# Shaping a minibinder against a GyrI-like protein

The target is a GyrI-like domain-containing protein from Bacilli, and the sequence used here may represent just one of its domains.

Target sequence: MEVRIEEKDAFNIVGVTKRVPIRFEGLNAEIIELAQSITASQHDTMNCLNDLYPHQVVNASFDFDDTRFEGKGELTHMIGFITAKDNPTDELKQLHVESGTWAVFPSTGPFPQTLQDIWGMIYAEWLPESDYIVTAGPEISFTQNNNSEIKYSEIWLPVKKK

The site combines aromatic and acidic side chains. Phe24 and Glu25 lie in a loop, Arg68, Phe69 and Glu70 form a short helical segment, and a helical stretch from Asp117 to Glu129 carries Gly120, Tyr123 and Ala124. The binder is a 75-residue protein with three helices.

Starting binder: MEEEFERLLREFRREYRRAKEEPSREALRKLERLAREIMRLAKETGRYRDRRYSFLGIQFALNKIRELVEEAERQ

Predicted structure:
Amino acid sequence: MEVRIEEKDAFNIVGVTKRVPIRFEGLNAEIIELAQSITASQHDTMNCLNDLYPHQVVNASFDFDDTRFEGKGELTHMIGFITAKDNPTDELKQLHVESGTWAVFPSTGPFPQTLQDIWGMIYAEWLPESDYIVTAGPEISFTQNNNSEIKYSEIWLPVKKK
Amino acid sequence: MEEEFERLLREFRREYRRAKEEPSREALRKLERLAREIMRLAKETGRYRDRRYSFLGIQFALNKIRELVEEAERQ
Repeated sequence: MEVRIEEKDAFNIVGVTKRVPIRFEGLNAEIIELAQSITASQHDTMNCLNDLYPHQVVNASFDFDDTRFEGKGELTHMIGFITAKDNPTDELKQLHVESGTWAVFPSTGPFPQTLQDIWGMIYAEWLPESDYIVTAGPEISFTQNNNSEIKYSEIWLPVKKK
Repeated sequence: MEEEFERLLREFRREYRRAKEEPSREALRKLERLAREIMRLAKETGRYRDRRYSFLGIQFALNKIRELVEEAERQ
């Protein structure tokens, strides 16, 4: 499993949010509903906020219930763009993310199976053996859209050294 | 105590690696017992809030071993 440790400047994520159940199996219907709820106006605004890598929509999870450790509770899911700009509209939400250290896990493979496998390996295998702990920032992922069944993705995990 | 909690985590990781190499119903049951005790202690001691511990990893590990056991049984 490939990993990079990167320092990133502070940024915003601007998009739509929903409080959703924590799930480990199957498709998450609440996240699909959130994606389908994005209006044309919201899409146009978000596409104007594409100034920072990856210059595309990302998924972010944050504000986890304390019961996450036993697979229960809810989290806030955001579908949005990473930007240095402020949110220009009442139709969207903003999450400010402080500068910090990130573990970045690139992958190439079929979507969504490859991402699900990588998330599992991060938590079951990589994190316990690493010199890092997870910090309070959001857990971020994106998948590049192309005409192939084989997709490039990244997972960004906020970390610091033990 | 804290030493016992840390020991259970280390034992879980060792048994997980072994079960990946040789999956069996017995190995899975042992992992499930360890996971239950770890989760119970994490709740009782408040350690579920301590970012040094990756409790999601335990859930993912159990799911992986269940998958491997099921695959082995289909042969």

Every structure and every verdict on binding below comes from computation, with nothing measured. Each step alters the current lead, meaning the best design so far, and is compared with it.

## Helices 2 and 3 at the site

Step 1 combines Lys43His in binder helix 2 with Gly57Pro in helix 3, and the variant falls far behind in the prediction. The model cannot place it reliably on the target. Lys43 had rested on target Phe69 and formed a salt bridge with Glu70, while Gly57 had grazed target Tyr123 and Ala124. Proline lacks the backbone NH that a helix uses for hydrogen bonding, making it a plausible culprit, but the two changes cannot be separated. Neither is kept.

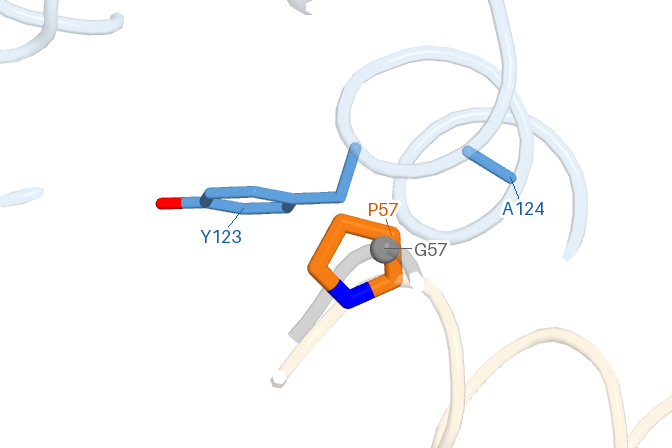
Binder Gly57Pro beside target Tyr123 and Ala124, with the old side chain gray, the new one orange and target residues blue, as in all the close-ups. Here and below, any dashes link polar atoms that lie close in one sampled model; the text follows the consensus of the predictions, so the two can differ.

Step 2 tries Lys43Glu alone, and the modelled interaction is about as strong as before. The glutamate makes no lasting contact, and binder Met39 also leaves target Phe69. However, binder Arg52 and Tyr53 now reach that ring, which may compensate. The salt bridge to target Glu70 appears dispensable, and the starting design remains the current lead.

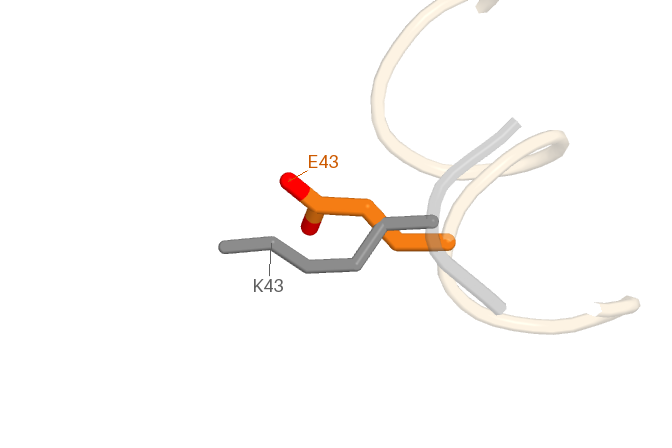
Lys43Glu, with the old binder laid onto the new pose and no target residue near enough to draw.

Step 3 makes Asn63Ile and Glu67Arg in helix 3, and the design comes out ahead in the prediction. Neither original residue had a consistent partner. Now Ile63 lies against target Phe24 and Glu25, and Arg67 forms a salt bridge with target Asp117. A nonpolar side chain suits the aromatic ring and a positive charge suits the acid, so either or both could be responsible. Both changes enter the current lead.

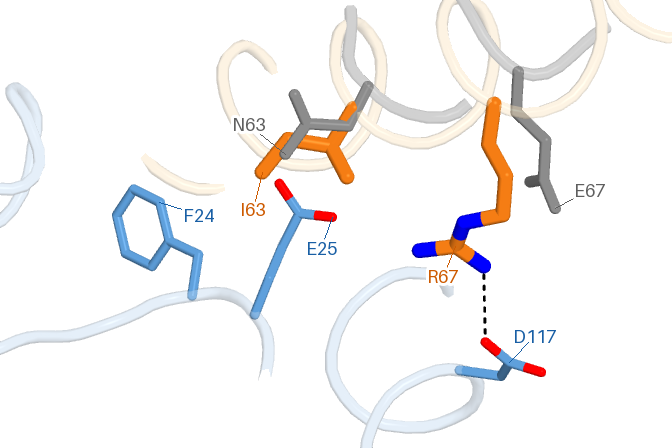
Binder Glu67Arg and Asn63Ile with target Phe24, Glu25 and Asp117.

## Helix 1 and its neighbours

With Arg13Asp in helix 1 and Gln59Glu in helix 3, step 4 is much less likely to bind, by the model. No dependable binding arrangement emerges. Arg13 had only brushed target Pro128, whereas Gln59 had touched Phe24 and hydrogen-bonded to the backbone of Phe69. Both changes bring negative charge toward an acidic surface, so repulsion is a reasonable explanation, though its source is unresolved. The pair is discarded.

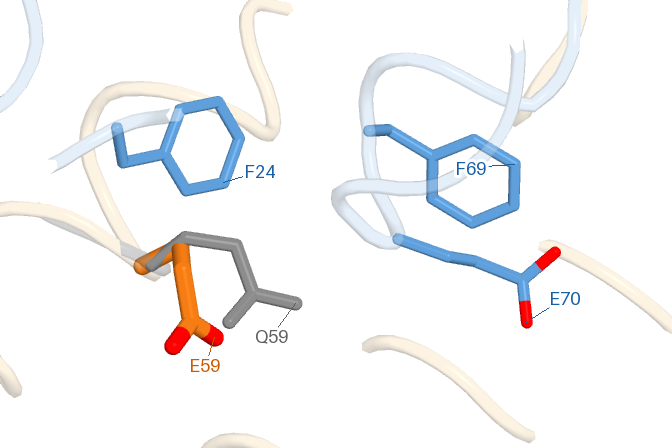
Gln59Glu with target Phe24, Phe69 and Glu70, the variant laid onto the earlier design's pose.

Step 5 introduces Tyr16Phe in helix 1 and Met39Phe in helix 2, and the prediction hardly moves. Without its hydroxyl, residue 16 loses a hydrogen bond to target Glu125, but the ring still touches that residue and also meets Ala124. Phe39 contacts target Phe69 as methionine did. A new salt bridge from binder Lys64 to Glu125 may offset the missing hydrogen bond. The current lead is unchanged.

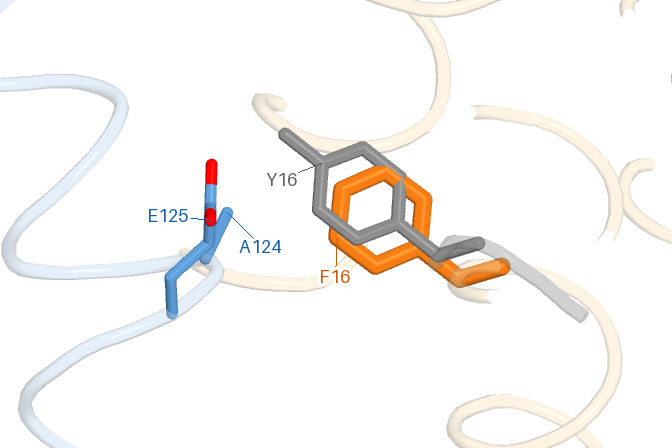
Binder Tyr16Phe beside target Ala124 and Glu125.

## Helix 3 among the target's aromatic rings

Step 6 is Leu56Tyr, and the modelled interaction gets weaker. Leu56 nestles among target Phe24, Arg68 and Tyr123. Tyrosine keeps those neighbours and adds Ile22, but binder Ser54 and Gln59 lose their hydrogen bonds to the target backbone, and Ile63 leaves target Glu25. The larger ring seems to gain its extra contact by disturbing the surrounding fit, and it is not kept.

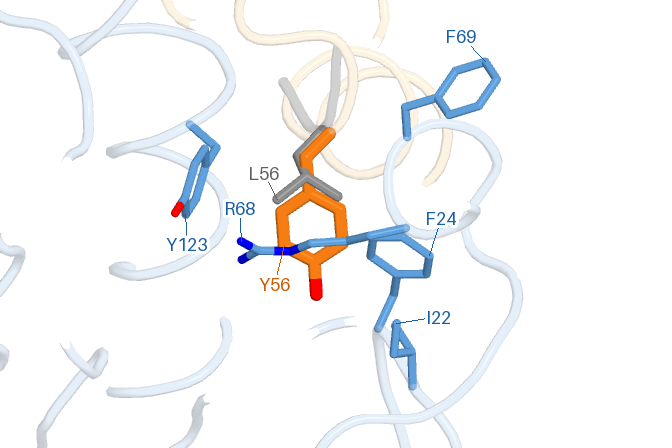
Binder Leu56Tyr among target Ile22, Phe24, Arg68, Phe69 and Tyr123.

Step 7 pairs Leu56Ile with Gln59Arg, and the modelled interaction gets stronger. Isoleucine keeps leucine's partners while branching closer to the backbone. Arg59 retains glutamine's contacts, extends to target Glu70 and Gly71, and adds a hydrogen bond to the Glu70 backbone. Binder Arg66 also gains a salt bridge with target Glu25, although Met39 slips off target Phe69. This step alone cannot apportion the credit, and both changes join the current lead.

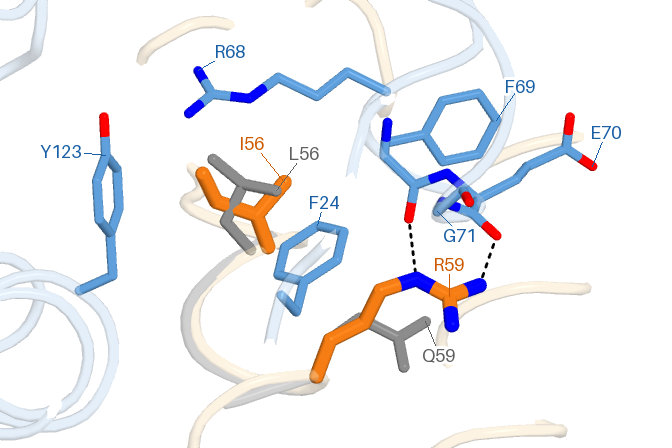
Binder Gln59Arg and Leu56Ile with target Phe24, Arg68, Phe69, Glu70, Gly71 and Tyr123.

Step 8, Tyr16Asn with Ile63Arg, lands far behind in the prediction. The short Asn16 scarcely reaches target Glu125, which tyrosine had both covered and hydrogen-bonded. Arg63 stays against target Phe24 and Glu25 and even bonds to the Phe24 backbone. Elsewhere, binder Arg13 and Arg67 lose salt bridges, and Arg51 loses its hydrogen bond to target Val134. The cost may lie in this wider loosening, and both changes are dropped.

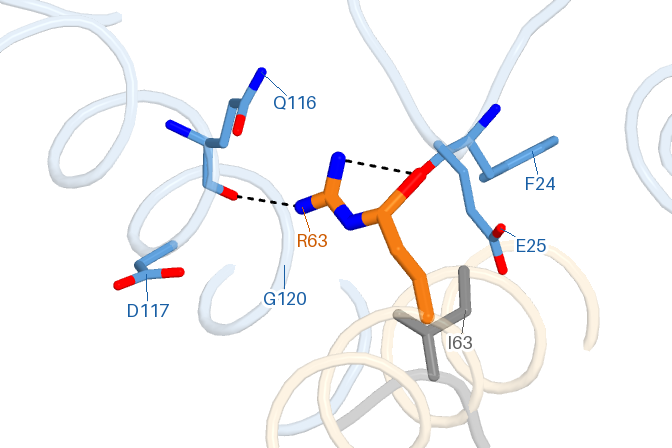
Binder Ile63Arg with target Phe24, Glu25, Gln116, Asp117 and Gly120.

In step 9, Lys43Tyr and Phe60Lys leave the design far less likely to bind, by the model. The prediction settles on no trustworthy complex. Binder Phe60 had lain against target Phe24, Gly120 and Tyr123, where the glycine's lack of a side chain leaves room for a ring. Burying a charged lysine there is probably costly, although tyrosine replacing Lys43 beside target Phe69 and Glu70 could contribute. The current lead stays.

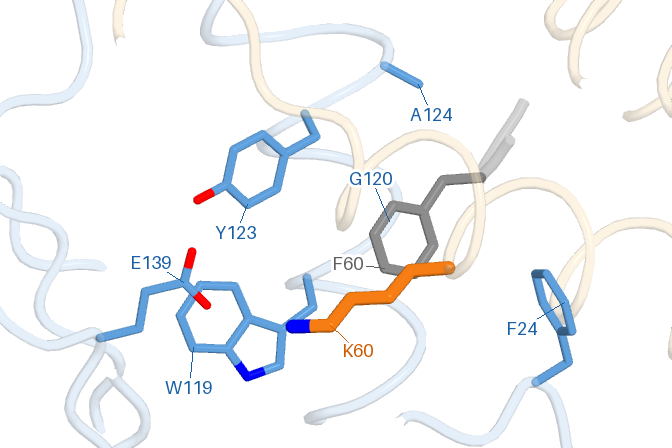
Binder Phe60Lys with target Phe24, Trp119, Gly120, Tyr123, Ala124 and Glu139.

## The length of helix 3 and the loop before it

Step 10 applies Arg59Gln and Ala72Leu, and the variant draws level in the prediction. Gln59 keeps target Phe24 and the Phe69 backbone bond but gives up Glu70 and Gly71, and binder Arg66 loses its salt bridge. Residue 72 has no regular target partner in either form. Arginine's extra contacts thus look optional, hinting that Ile56 mattered in step 7. The current lead retains Arg59 and Ala72.

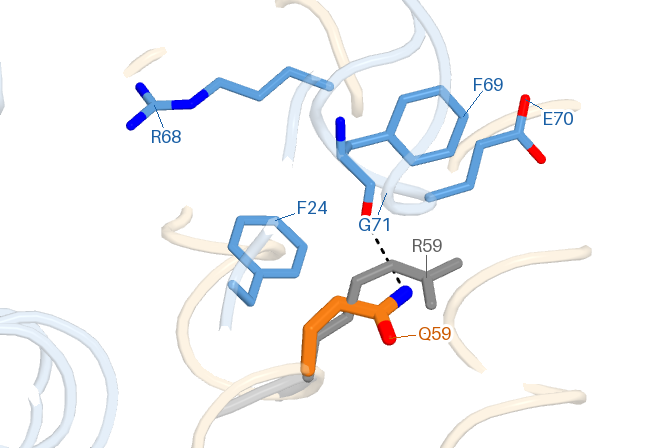
Binder Arg59Gln with target Phe24, Arg68, Phe69, Glu70 and Gly71.

Step 11 combines Lys43Gln with Arg51Gly in the loop before helix 3, and the modelled interaction holds steady. Gln43 only skims target Glu70, without the salt bridge or the Phe69 contact. Gly51 gives up arginine's contact with target Ile133 and its hydrogen bond to the Val134 backbone. These peripheral contacts apparently contribute little, but removing them brings no gain, so neither change is adopted.

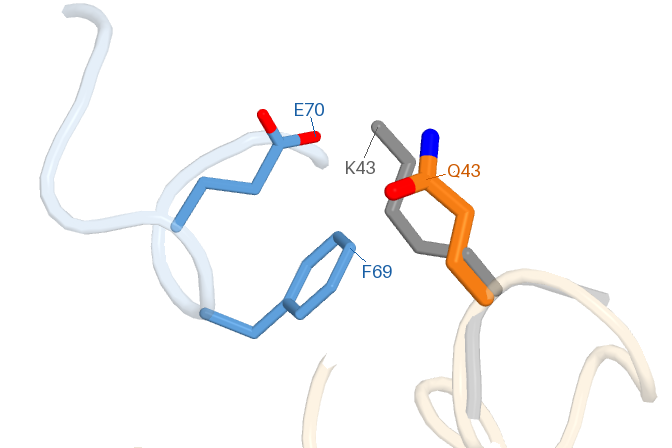
Binder Lys43Gln near target Phe69 and Glu70.

For Ser54Tyr in the same loop together with Ile63Arg, step 12 predicts a much weaker interaction. Ser54 had lightly touched target Tyr123 and Leu127, and tyrosine instead leans on Pro128. Arg63 again bonds to the backbone of target Phe24, but this time it no longer rests against that residue, and neither does binder Ile56. Both variants with Arg63 fare badly, suggesting a preference for isoleucine, though each carries a second change. The pair is set aside.

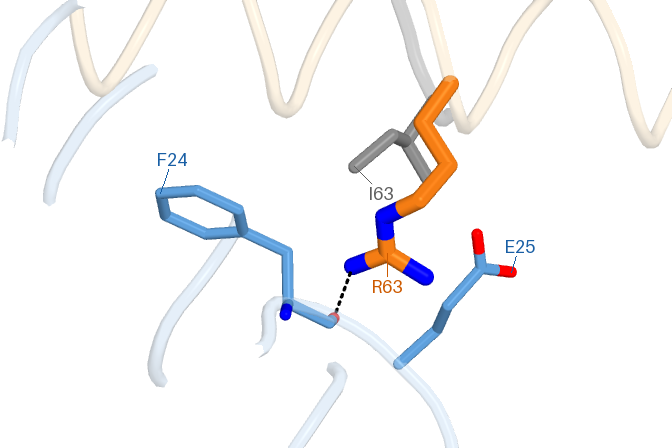
Binder Ile63Arg beside target Phe24 and Glu25.

Step 13 isolates Arg59Glu, which comes out behind in the prediction. Glutamate still touches target Phe24 and Glu70, but the hydrogen bonds to the Phe69 and Glu70 backbone disappear, as does the salt bridge from binder Arg66. Arginine and glutamine can both donate hydrogen bonds to backbone carbonyls, whereas charged glutamate cannot and also faces an acid. That difference fits all three residues seen here, and Arg59 stays.

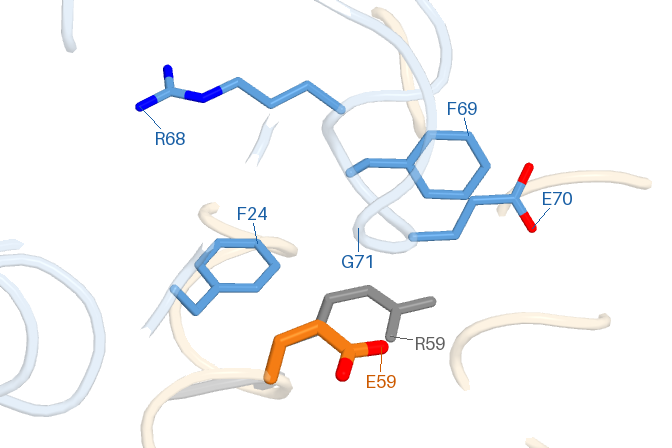
Binder Arg59Glu with target Phe24, Arg68, Phe69, Glu70 and Gly71.

Step 14 brings Arg51Ile and Gly57Leu, and by the model, binding becomes far less likely. The variant finds no convincing position on the target. Because the loss of Arg51 was tolerated in step 11, suspicion falls mainly on Leu57, which adds bulk where glycine closely approaches target Tyr123 and Ala124. An effect of Ile51 cannot be excluded, and neither change is kept.

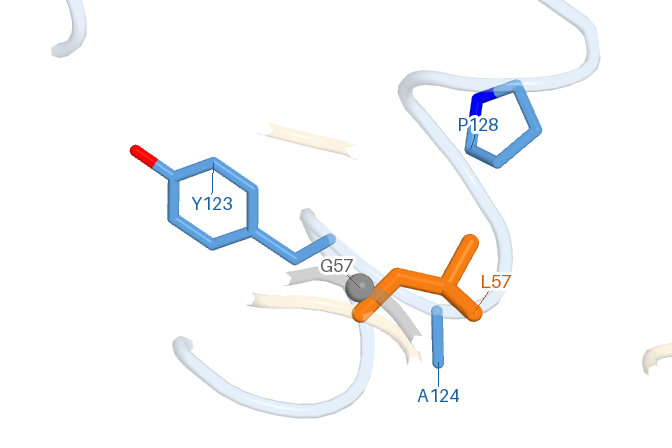
Binder Gly57Leu beside target Tyr123, Ala124 and Pro128.

Ala72Leu on its own, step 15, makes no real difference to the prediction. Near the end of helix 3, neither side chain engages the target consistently. This also makes it unlikely that Leu72 concealed a cost of Arg59Gln in step 10. The current lead keeps alanine.

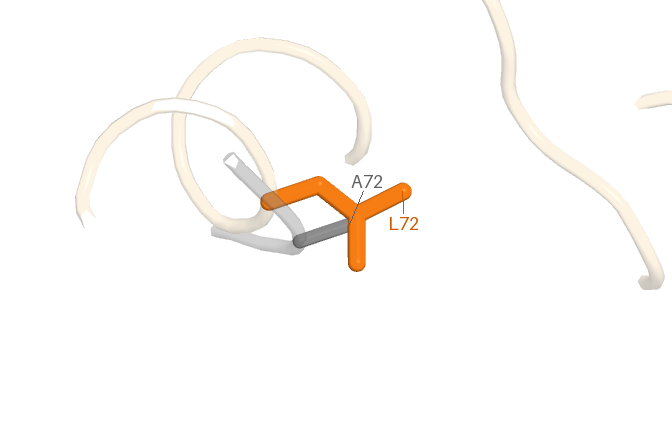
Binder Ala72Leu, with no target residue close enough to be drawn.

## The surface between target Phe69 and Tyr123

Step 16 joins Lys43Ala to Phe60Arg, and the modelled interaction weakens sharply. Ala43 falls out of contact. Arg60 touches target Phe24, Trp119 and Gly120 and bonds to the Phe24 backbone, but abandons Tyr123. Binder Ile56 also leaves target Phe24, and Tyr16 and Arg51 lose hydrogen bonds. Since glutamate and glutamine were tolerated at position 43, removing the Phe60 ring is the likelier cause. The variant is discarded.

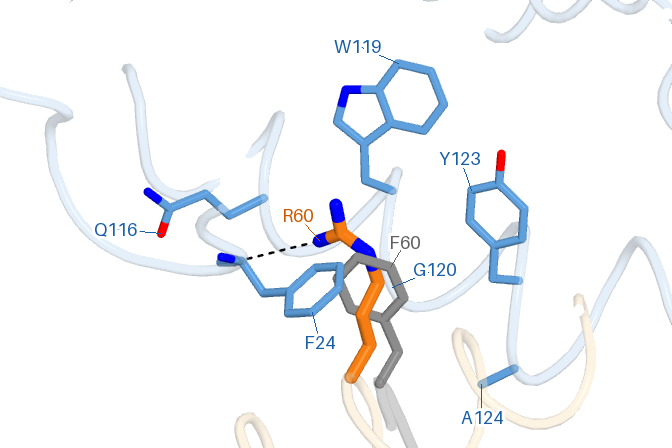
Binder Phe60Arg with target Phe24, Gln116, Trp119, Gly120, Tyr123 and Ala124.

Step 17 makes the single change Gly57His and finishes far behind in the prediction. Histidine presses against target Tyr123, which glycine only grazed. Binder Arg13 loses its salt bridge to target Glu129, while Met39 and Arg51 gain contacts, so the contacts alone explain little. Together with the proline and leucine variants, the result suggests that helix 3 needs glycine's small size to sit close to the target. Gly57 remains.

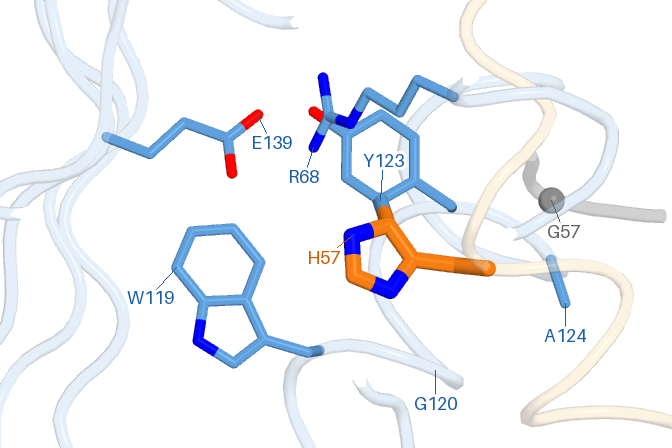
Binder Gly57His with target Arg68, Trp119, Gly120, Tyr123, Ala124 and Glu139.

With Phe55Ile, step 18 is more likely to bind, by the model. Either side chain contacts target Phe69, but with isoleucine, binder Met39 and Ile56 reach that ring as well. Binder Arg51 also gains contact with target Thr135, while Arg13 loses its salt bridge to Glu129. The smaller residue may let its neighbours close in around Phe69. This variant becomes the current lead.

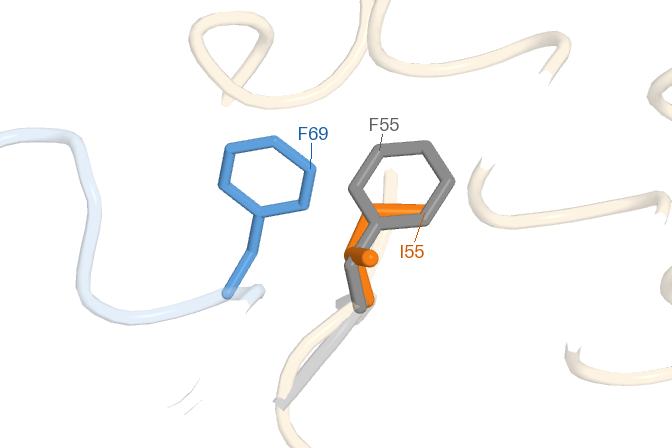
Binder Phe55Ile against target Phe69.

Step 19 combines Arg51Ile and Phe60Thr, and the modelled interaction gets much weaker. Ile51 loses arginine's hold on target residues Ile133 to Thr135. Thr60 keeps target Phe24 and Gly120 and bonds to the glycine backbone, but does not reach Tyr123. Binder Met39 and Lys43 leave target Phe69, while Tyr53 finds new partners, suggesting a shifted binder. Neither change is isolated, though the result fits a need for a large nonpolar residue at position 60. Both are dropped.

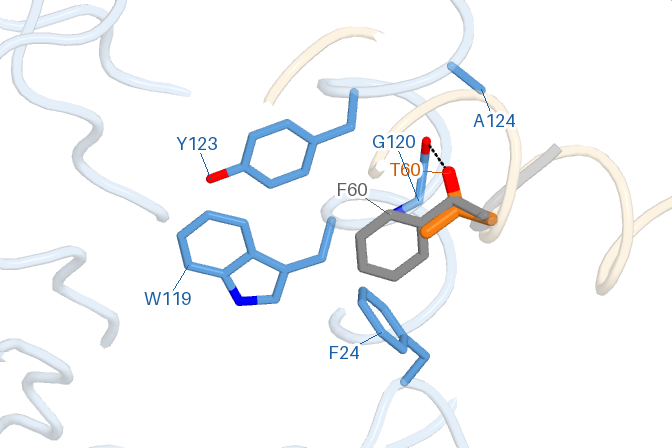
Binder Phe60Thr with target Phe24, Trp119, Gly120, Tyr123 and Ala124.

## The resulting interface

The best design overall comes from step 18 and carries Phe55Ile, Leu56Ile, Gln59Arg, Asn63Ile and Glu67Arg, all in helix 3. It is far ahead of the starting binder in the prediction, and its interface is modelled with confidence.

Final binder: MEEEFERLLREFRREYRRAKEEPSREALRKLERLAREIMRLAKETGRYRDRRYSIIGIRFALIKIRRLVEEAERQ

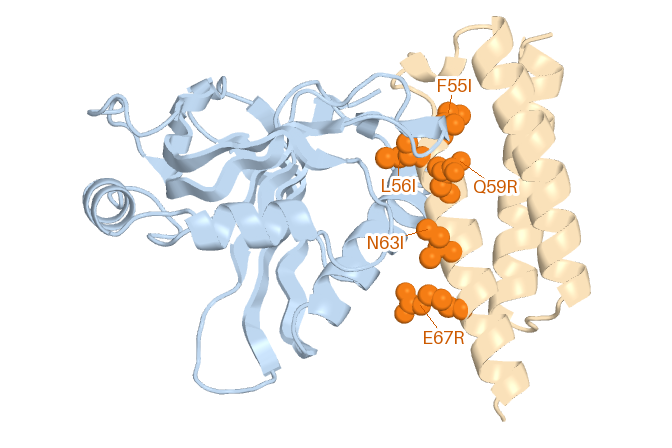
The whole final complex, with the target pale blue, the binder pale orange and side chains that differ from the start shown as orange spheres.

The predictions favor a binder whose helix 3 fits closely against target Phe24, Phe69 and Tyr123. Compact nonpolar side chains suit binder positions 55 and 56, where isoleucine serves well and aromatic rings do less well. Position 57 appears to need glycine. Phenylalanine at 60 and isoleucine at 63 are favored against target Phe24, although their replacements were only tried alongside other changes. Position 59 suits a hydrogen-bond donor, arginine or glutamine, directed at the target backbone.

Around this core, the favored design meets target acids with positive charges: Arg17 with Glu129, Lys20 with Glu125, Arg49 with Asp66, Arg66 with Glu25 and Arg67 with Asp117. A ring at binder position 16 lies against target Glu125, while positions 43, 51 and 72 show some latitude. The predictions argue against bulk or proline at 57, tyrosine at 56, an acid at 59 and, less directly, charged or small polar residues at 60 and arginine at 63.